Improving a minibinder against a FliH/SctL family protein

The target was a FliH/SctL family protein from Clostridioides.

Target sequence: MKNQANLILLQANEKMTEYIKEKNKEIVRLAINMASSVLKKHFEDEESMSDLLKQIIQDYEGSSSFIVRCNSFYKDNIEKEFELFKEETSLKSSVFVIADDSIDKGNAIIQKENGRIIVGIDCAMEKLKEELLGE

Starting binder sequence: DFFDDMLDDLEDFLDDIDDIFDDDDEDEEEKMKKALKLYDKYHKKARKKLKELINNGDYTPEEFLKGILTIAKGAIKMEKKLLKKLS

Co-folded model of the target and the binder:
């Protein structure tokens, strides 16, 4: 009697565990999909990439030049905004943009003297998945 | 504020789980039924909060991502709490 009642509780426990785990996967998948959608919408704005690059380049004041490889959608805005930014901040670094339409909107590769930095949607989504899934 | 409300809600649900399993007057089957109802209520509320977050256009991308993370991590905390009580 007691052993049979324990078996029934263990079976119910296992089913409840599976249910909870599947429901959590639904929330995590929804969260990841929503984050992707929000980031993609943010980067539909031409100015979004230059705003991101300004923040990053300020952290690397020691480099003399940066080569930015990104979608052609952003090129004119980045070049315009960085001319103004150099004047406003007395920045000595040069920023050169190489249009590369094999790179999706919202992503960029920044090359500097001692390496490169990958920025944008794909990098942000990888970090988000690591935080939520432990990968 | 949106973040404070989400964290307060999570704490309330975690406390309610403790209350369910601390009730010495109920058998384990009733505790499991109550815990499942509570989890379903939390799950529904978490999805509603994600929808509210999308529909509010005033957040920066950073604030939005923080909100999404907070809600998803809350669901993970609820899972861990419930699984610990069931073990």
């Amino acid at each position: 009697m007691k052993n049979q009642a324990n078996l029934i509780l263990l079976q119910a426990n296992e089913k409840m565990t599976e249910y909870i785990k599947e429901k959590n996967k639904e929330i995590v998948r929804l969260a990841i999909n929503m984050a992707s959608s929000v980031l993609k919408k943010h980067f539909e704005d031409e100015e979004s990439m230059s705003d991101l690059l300004k923040q990053i380049i300020q952290d690397y004041e020691g480099s003399s030049s940066f080569i930015v490889r990104c979608n052609s959608f952003y090129k004119d805005n980045i070049e315009k905004e960085f001319e103004l930014f150099k004047e406003e901040t007395s920045l000595k670094s040069s920023v050169f943009v190489i249009a590369d339409d094999s790179i999706d909107k919202g992503n960029a590769i920044i090359q500097k003297e001692n390496g490169r930095i990958i920025v944008g949607i794909d990098c942000a989504m990888e970090k988000l998945k690591e935080e939520l899934l432990g990968e | 504020d949106f973040f404070d409300d989400m964290l307060d809600d999570l704490e309330d649900f975690l406390d309610d789980i403790d209350d369910i399993f601390d009730d010495d007057d109920e058998d384990e089957e009733e505790k499991m039924k109550k815990a499942l109802k509570l989890y379903d209520k939390y799950h529904k509320k978490a999805r509603k909060k994600l929808k509210e977050l999308i529909n509010n256009g005033d957040y920066t991308p950073e604030e939005f991502l923080k909100g999404i993370l907070t809600i998803a991590k809350g669901a993970i905390k609820m899972e861990k709490k419930l699984l610990k009580k069931l073990s």

All structures and binding outcomes described here were predicted by computer, not measured.

Trial 1. The starting design served as the reference, the best design so far, for L36F/L86S. Binder L36, in helix 2, lay against target M16 and Y19, while binder L86, in helix 3, touched target M16 and hydrogen-bonded through its backbone to target N13. The predicted binding advantage went heavily to the reference. The variant could not be placed reliably, perhaps because both leucines around target M16 had changed at once.

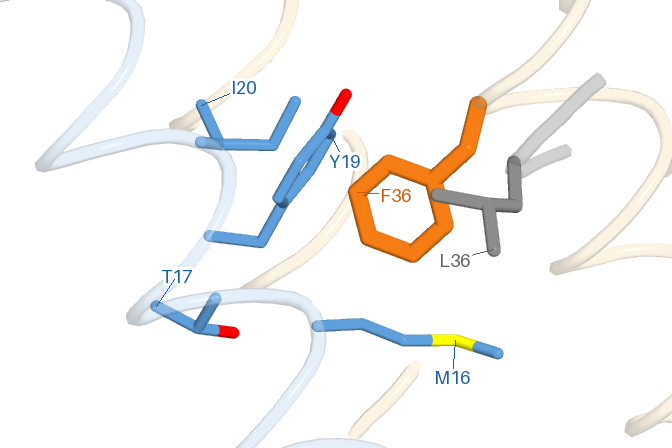
L36F near target M16, Y19 and I20, with the old side chain gray, the new one orange and target residues blue. These views use one predicted model apiece and draw its polar contacts as dashes; a bond that most other predictions lack is treated as absent in the text.

Trial 2. L65Y/L86Q replaced the same helix 3 leucine beside target M16, along with binder L65, which touched target A35 and L39. Of the two designs, the reference was the better predicted binder. Y65 met target L128 instead of its former partners, while Q86 kept its partners and added a hydrogen bond to target T17. Lost nonpolar packing at position 65 may have outweighed that bond.

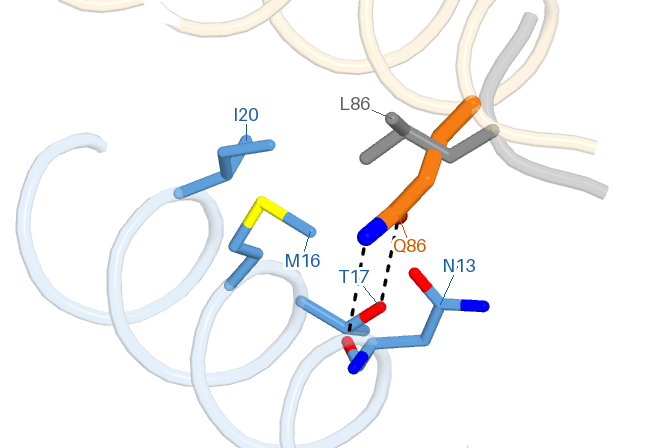
L86Q beside target N13, M16 and T17.

Trial 3. In E29A/Y39F, both in helix 2, binder E29 had only grazed target L9. Binder Y39 had rested on target I20 and K23, with hydrogen bonds to N24 and the I20 backbone. The variant's predicted engagement with the target remained about steady. A29 made no lasting contact, and F39 lost the hydrogen bonds but lay against target Y19, I20 and K23. The ring probably mattered more than its hydroxyl, though a new salt bridge from binder R47 to target E26 may have compensated.

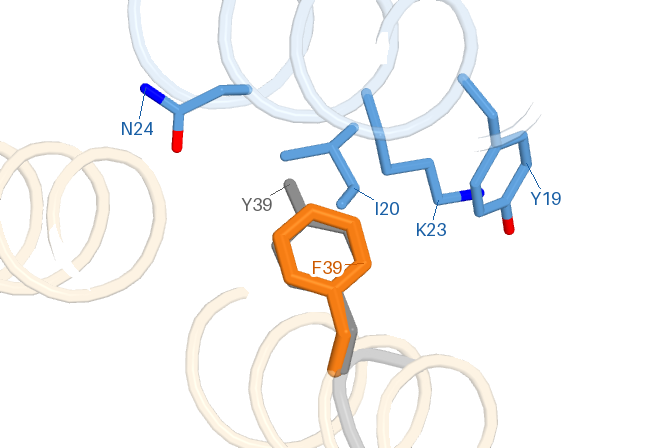
Y39F among target Y19, I20, K23 and N24.

Trial 4. L50V/I54M altered two helix 2 residues that covered target M34, with binder L50 also reaching target L30. The prediction was that this variant may well bind far less tightly than the reference. Both new residues kept the same partners, and only the contact between binder I68 and target A35 disappeared. The contacts do not explain so large a drop.

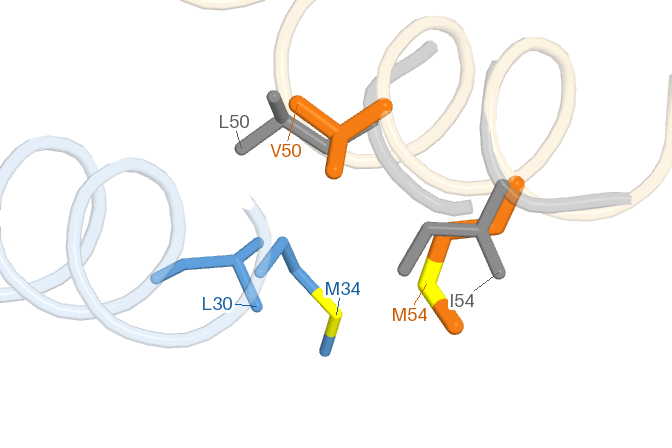
L50V/I54M against target L30 and M34.

Trial 5. L65M/L86D returned to the binder leucines lying on target A35 and L39 and on target M16. Against the reference, the variant was at a large predicted disadvantage. No dependable complex emerged. Aspartate may have been a poor neighbor for the nonpolar target M16, but the flexible methionine at position 65 could also have contributed.

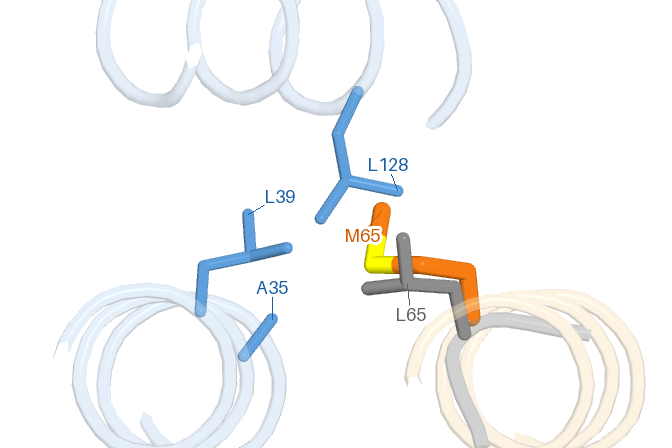
L65M near target A35, L39 and L128.

Trial 6. K51N/A75H paired binder K51, which had no persistent target contact, with binder A75 in helix 3, which touched target I27 and made a backbone hydrogen bond to target N24. The better predicted binder was the variant, which became the reference. N51 stayed off the target, while H75 hydrogen-bonded to target N24 and packed against both N24 and I27. Binder H43 and R47 also gained a hydrogen bond and a salt bridge, respectively, to target E26. A polar ring plausibly suited this partly polar patch, although H75 was not tested alone.

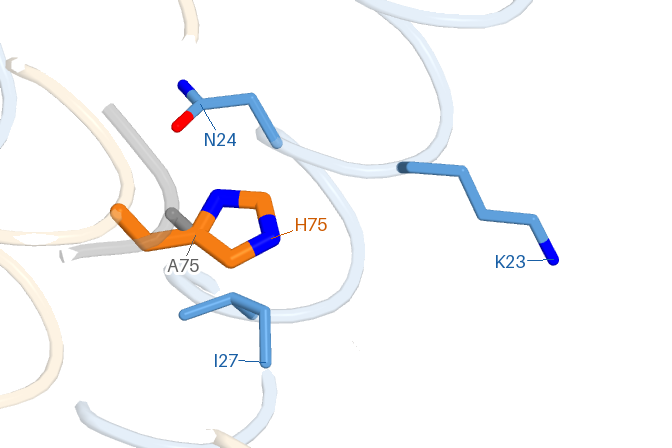
A75H beside target K23, N24 and I27.

Trial 7. L36A/L86T again replaced the two binder leucines flanking target M16, one of which also touched target Y19. Predicted engagement faded sharply. The variant had no trustworthy placement, possibly because the shorter side chains left the methionine poorly covered.

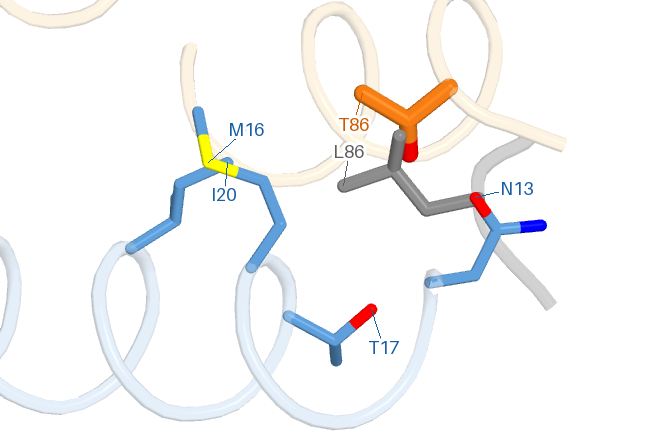
L86T near target N13, M16 and T17.

Trial 8. A72Y/I76Y changed neighboring turns of helix 3, where binder A72 touched target L132 and binder I76 touched target V28 and L132. This variant was expected to bind much less tightly than the reference. Its position on the target was uncertain. Two bulky rings may have been too much for a space that had held alanine and isoleucine.

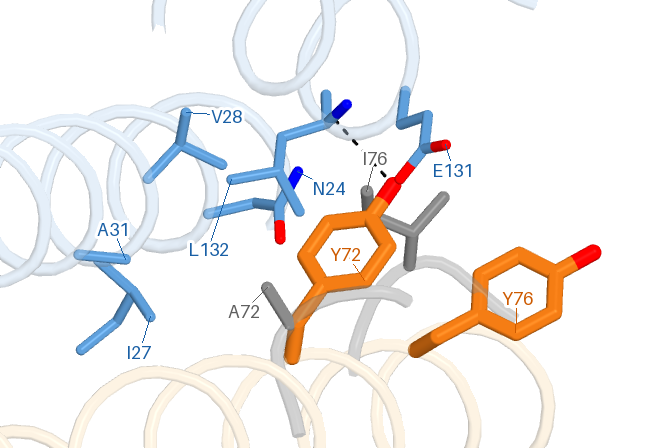
A72Y/I76Y near target V28, A31 and L132.

Trial 9. E62D/E79F replaced two helix 3 glutamates. Binder E62 only brushed target Q55, whereas binder E79 lay against target I20 and N24 and hydrogen-bonded to the latter. The computed comparison strongly favored the reference. No reliable binding arrangement was found. Phenylalanine cannot supply the side-chain hydrogen bond and may have crowded the site, making it the likelier cause.

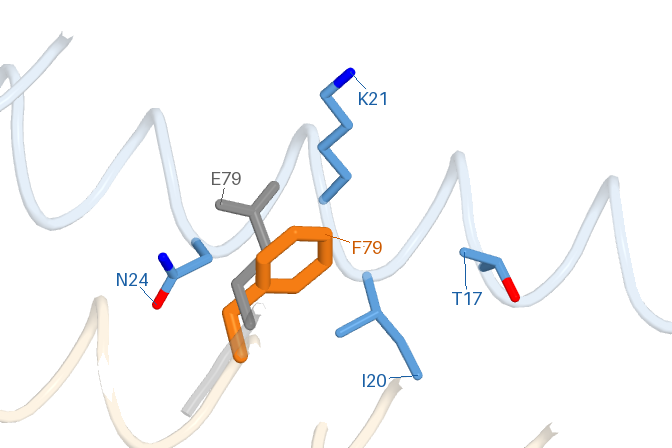
E79F near target I20, K21 and N24.

Trial 10. R47V/I68W involved binder R47, which formed a salt bridge with target E26, and binder I68, which sat on target A31, M34 and A35. The reference was by far the better predicted binder. The variant did not settle into a credible complex. Valine removed the positive charge, and tryptophan may have been too large to sit against the target's alanines.

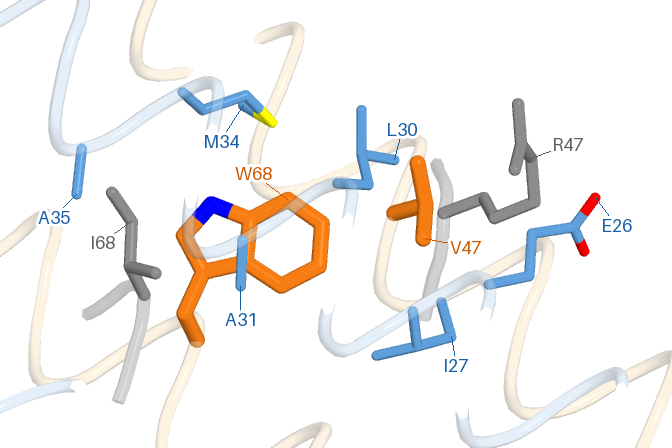
R47V/I68W near target E26, A31, M34 and A35, with the variant laid onto the earlier design's pose.

Trial 11. In H43K/I76Y, binder H43 had touched target K23 and I27 and hydrogen-bonded to target E26, while binder I76 had touched target V28 and L132. Modelled engagement fell steeply. No convincing placement remained. Lysine may have been repelled by target K23, and this second setback involving Y76 suggested limited room there.

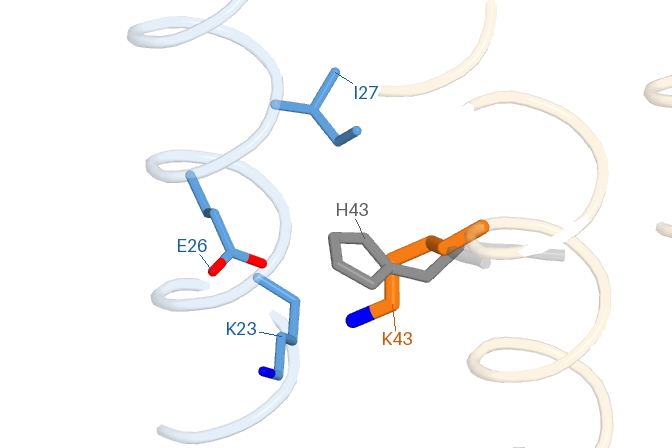
H43K near target K23, E26 and I27, with the variant laid onto the earlier design's pose.

Trial 12. H75L/L82F replaced the binder histidine that engaged target N24 and I27, together with the binder leucine on target I20. The variant may well bind less tightly than the reference, according to the prediction. L75 kept target I27 but reached N24 only through a backbone hydrogen bond, and binder H43 lost its bond to target E26. F82 added target M16, which binder L36 no longer touched. The result was consistent with a preference for histidine at position 75, without isolating it.

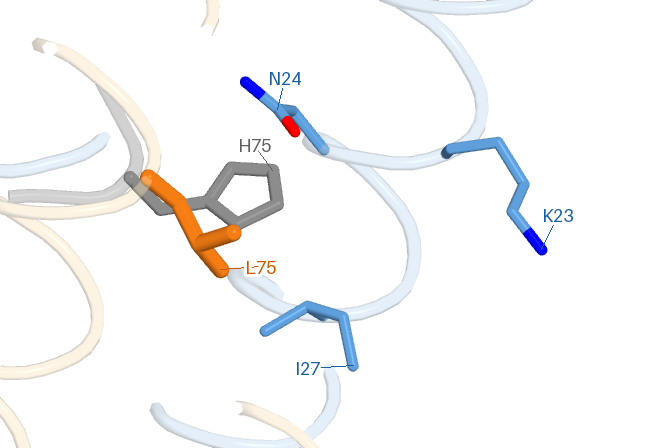
H75L beside target K23, N24 and I27.

Trial 13. L65M/I68Y changed two helix 3 residues that shared target A35, with binder L65 also touching target L39 and binder I68 touching target A31 and M34. The reference held a large predicted advantage. The variant could not be positioned with confidence. Like tryptophan earlier, tyrosine may have overfilled position 68, though M65 had also appeared in an earlier setback.

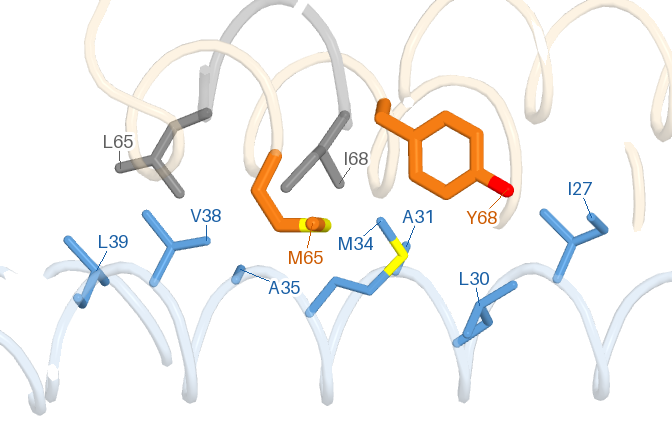
L65M/I68Y near target A31, M34, A35 and L39, with the variant laid onto the earlier design's pose.

Trial 14. L50Y/L86Q replaced the binder leucine on target L30 and M34 and the one on target M16. The stronger predicted binder, by a wide margin, was the reference. The modelled complex was unreliable. Because Q86 had allowed a defined complex in trial 2, suspicion fell more on the bulky Y50.

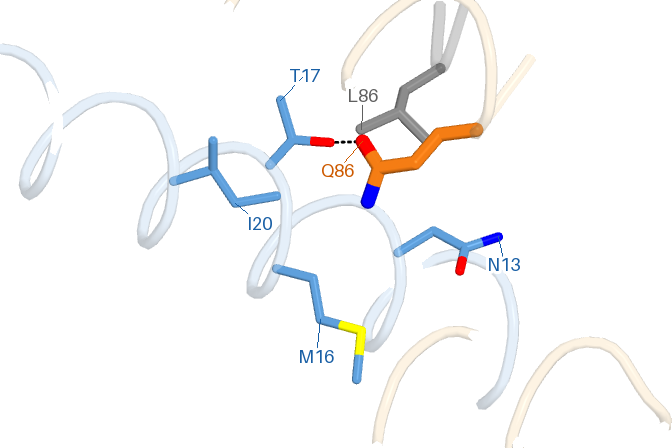
L86Q near target N13, M16 and I20.

Trial 15. L36I/D40Y altered two helix 2 residues around target Y19. Binder L36 touched that ring and target M16, and binder D40 both touched and hydrogen-bonded to it. Predicted engagement weakened greatly. There was no secure placement to inspect. Isoleucine's different branching may have spoiled the fit, or tyrosine may have been too large to reproduce the aspartate's bond.

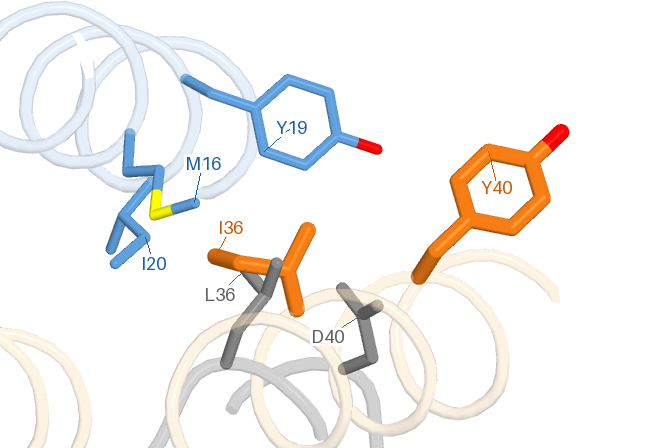
L36I/D40Y near target M16, Y19 and I20.

Trial 16. L50Q/L83G replaced binder L50, on target L30 and M34, and binder L83, on target T17, I20 and K21. This variant was predicted to bind far less tightly than the reference. Q50 kept its partners and added packing and a hydrogen bond to target I27, at its backbone, but G83 made no lasting contact. A polar group on a nonpolar patch, lost packing at position 83 and glycine's tendency to loosen helices could all have contributed.

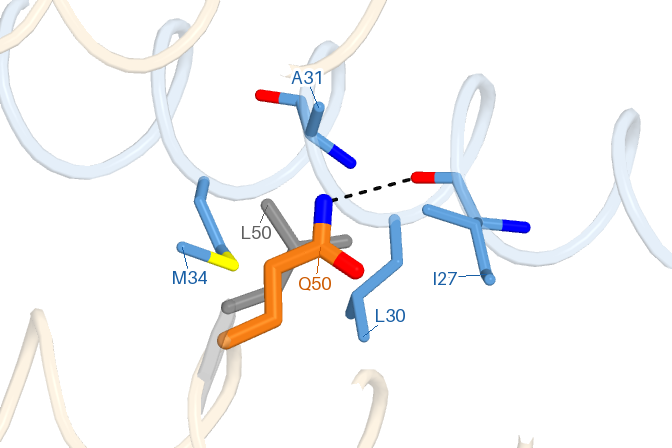
L50Q near target I27, L30 and M34, with the old binder laid onto the new pose.

Trial 17. In I54Y/E79S, binder I54 had touched only target M34, and binder E79 had touched target I20 and N24, hydrogen-bonding to N24. The predicted advantage went to the variant, which became the reference. Y54 spread across target M34, S37 and V38 and hydrogen-bonded to S37. S79 gave up target I20 but kept the bond to N24. Tyrosine probably suited a nonpolar patch with a hydroxyl at its edge, while serine preserved a polar link without a charge, but their separate effects were unknown.

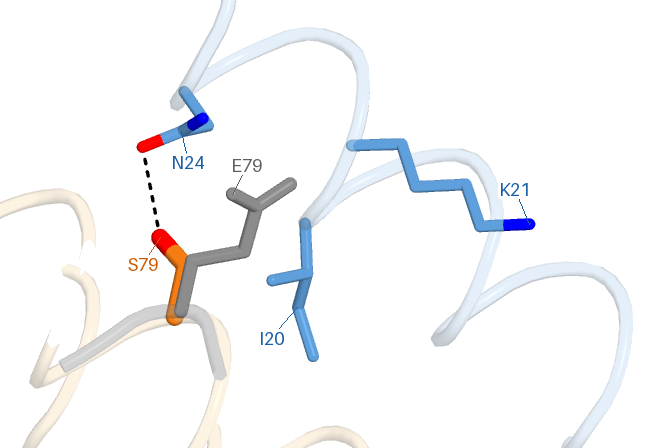
E79S beside target I20, K21 and N24.

The best design overall carried K51N/I54Y/A75H/E79S. It was predicted to bind far better than the starting design, with a confidently modelled interface.

Final binder sequence: DFFDDMLDDLEDFLDDIDDIFDDDDEDEEEKMKKALKLYDKYHKKARKKLNELYNNGDYTPEEFLKGILTIAKGHIKMSKKLLKKLS

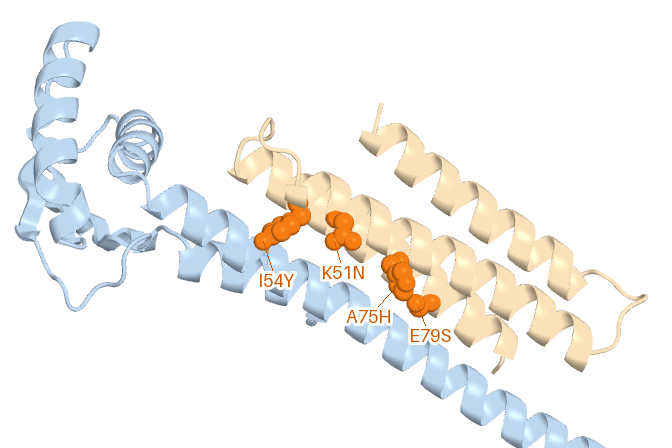
The final complex, with the target pale blue, the binder pale orange and side chains that differ from the start as orange spheres.

The predictions favor a binder whose helices 2 and 3 cover the target's long nonpolar face with closely fitted side chains. That means binder leucines at 36 and 86 around target M16, at 50 on target L30 and M34, at 65 on target A35 and L39, and at 83 on target T17 and I20. Binder I68 suits target A31 and M34, while binder A72 and I76 suit target L132. Aromatic rings are accommodated at binder position 39, over target I20 and K23, and at 54, where tyrosine also reaches target S37.

Among polar contacts, the predictions favor binder H75 and S79 at target N24, binder D40 at target Y19 and binder R47 opposite target E26, with binder H43 kept beside target K23 and I27. They discourage large aromatics at binder positions 50, 68, 72, 76 and 79, and small or polar replacements for the interface leucines, even when these add a hydrogen bond. Because every trial changed two residues, each single-position preference remains an inference.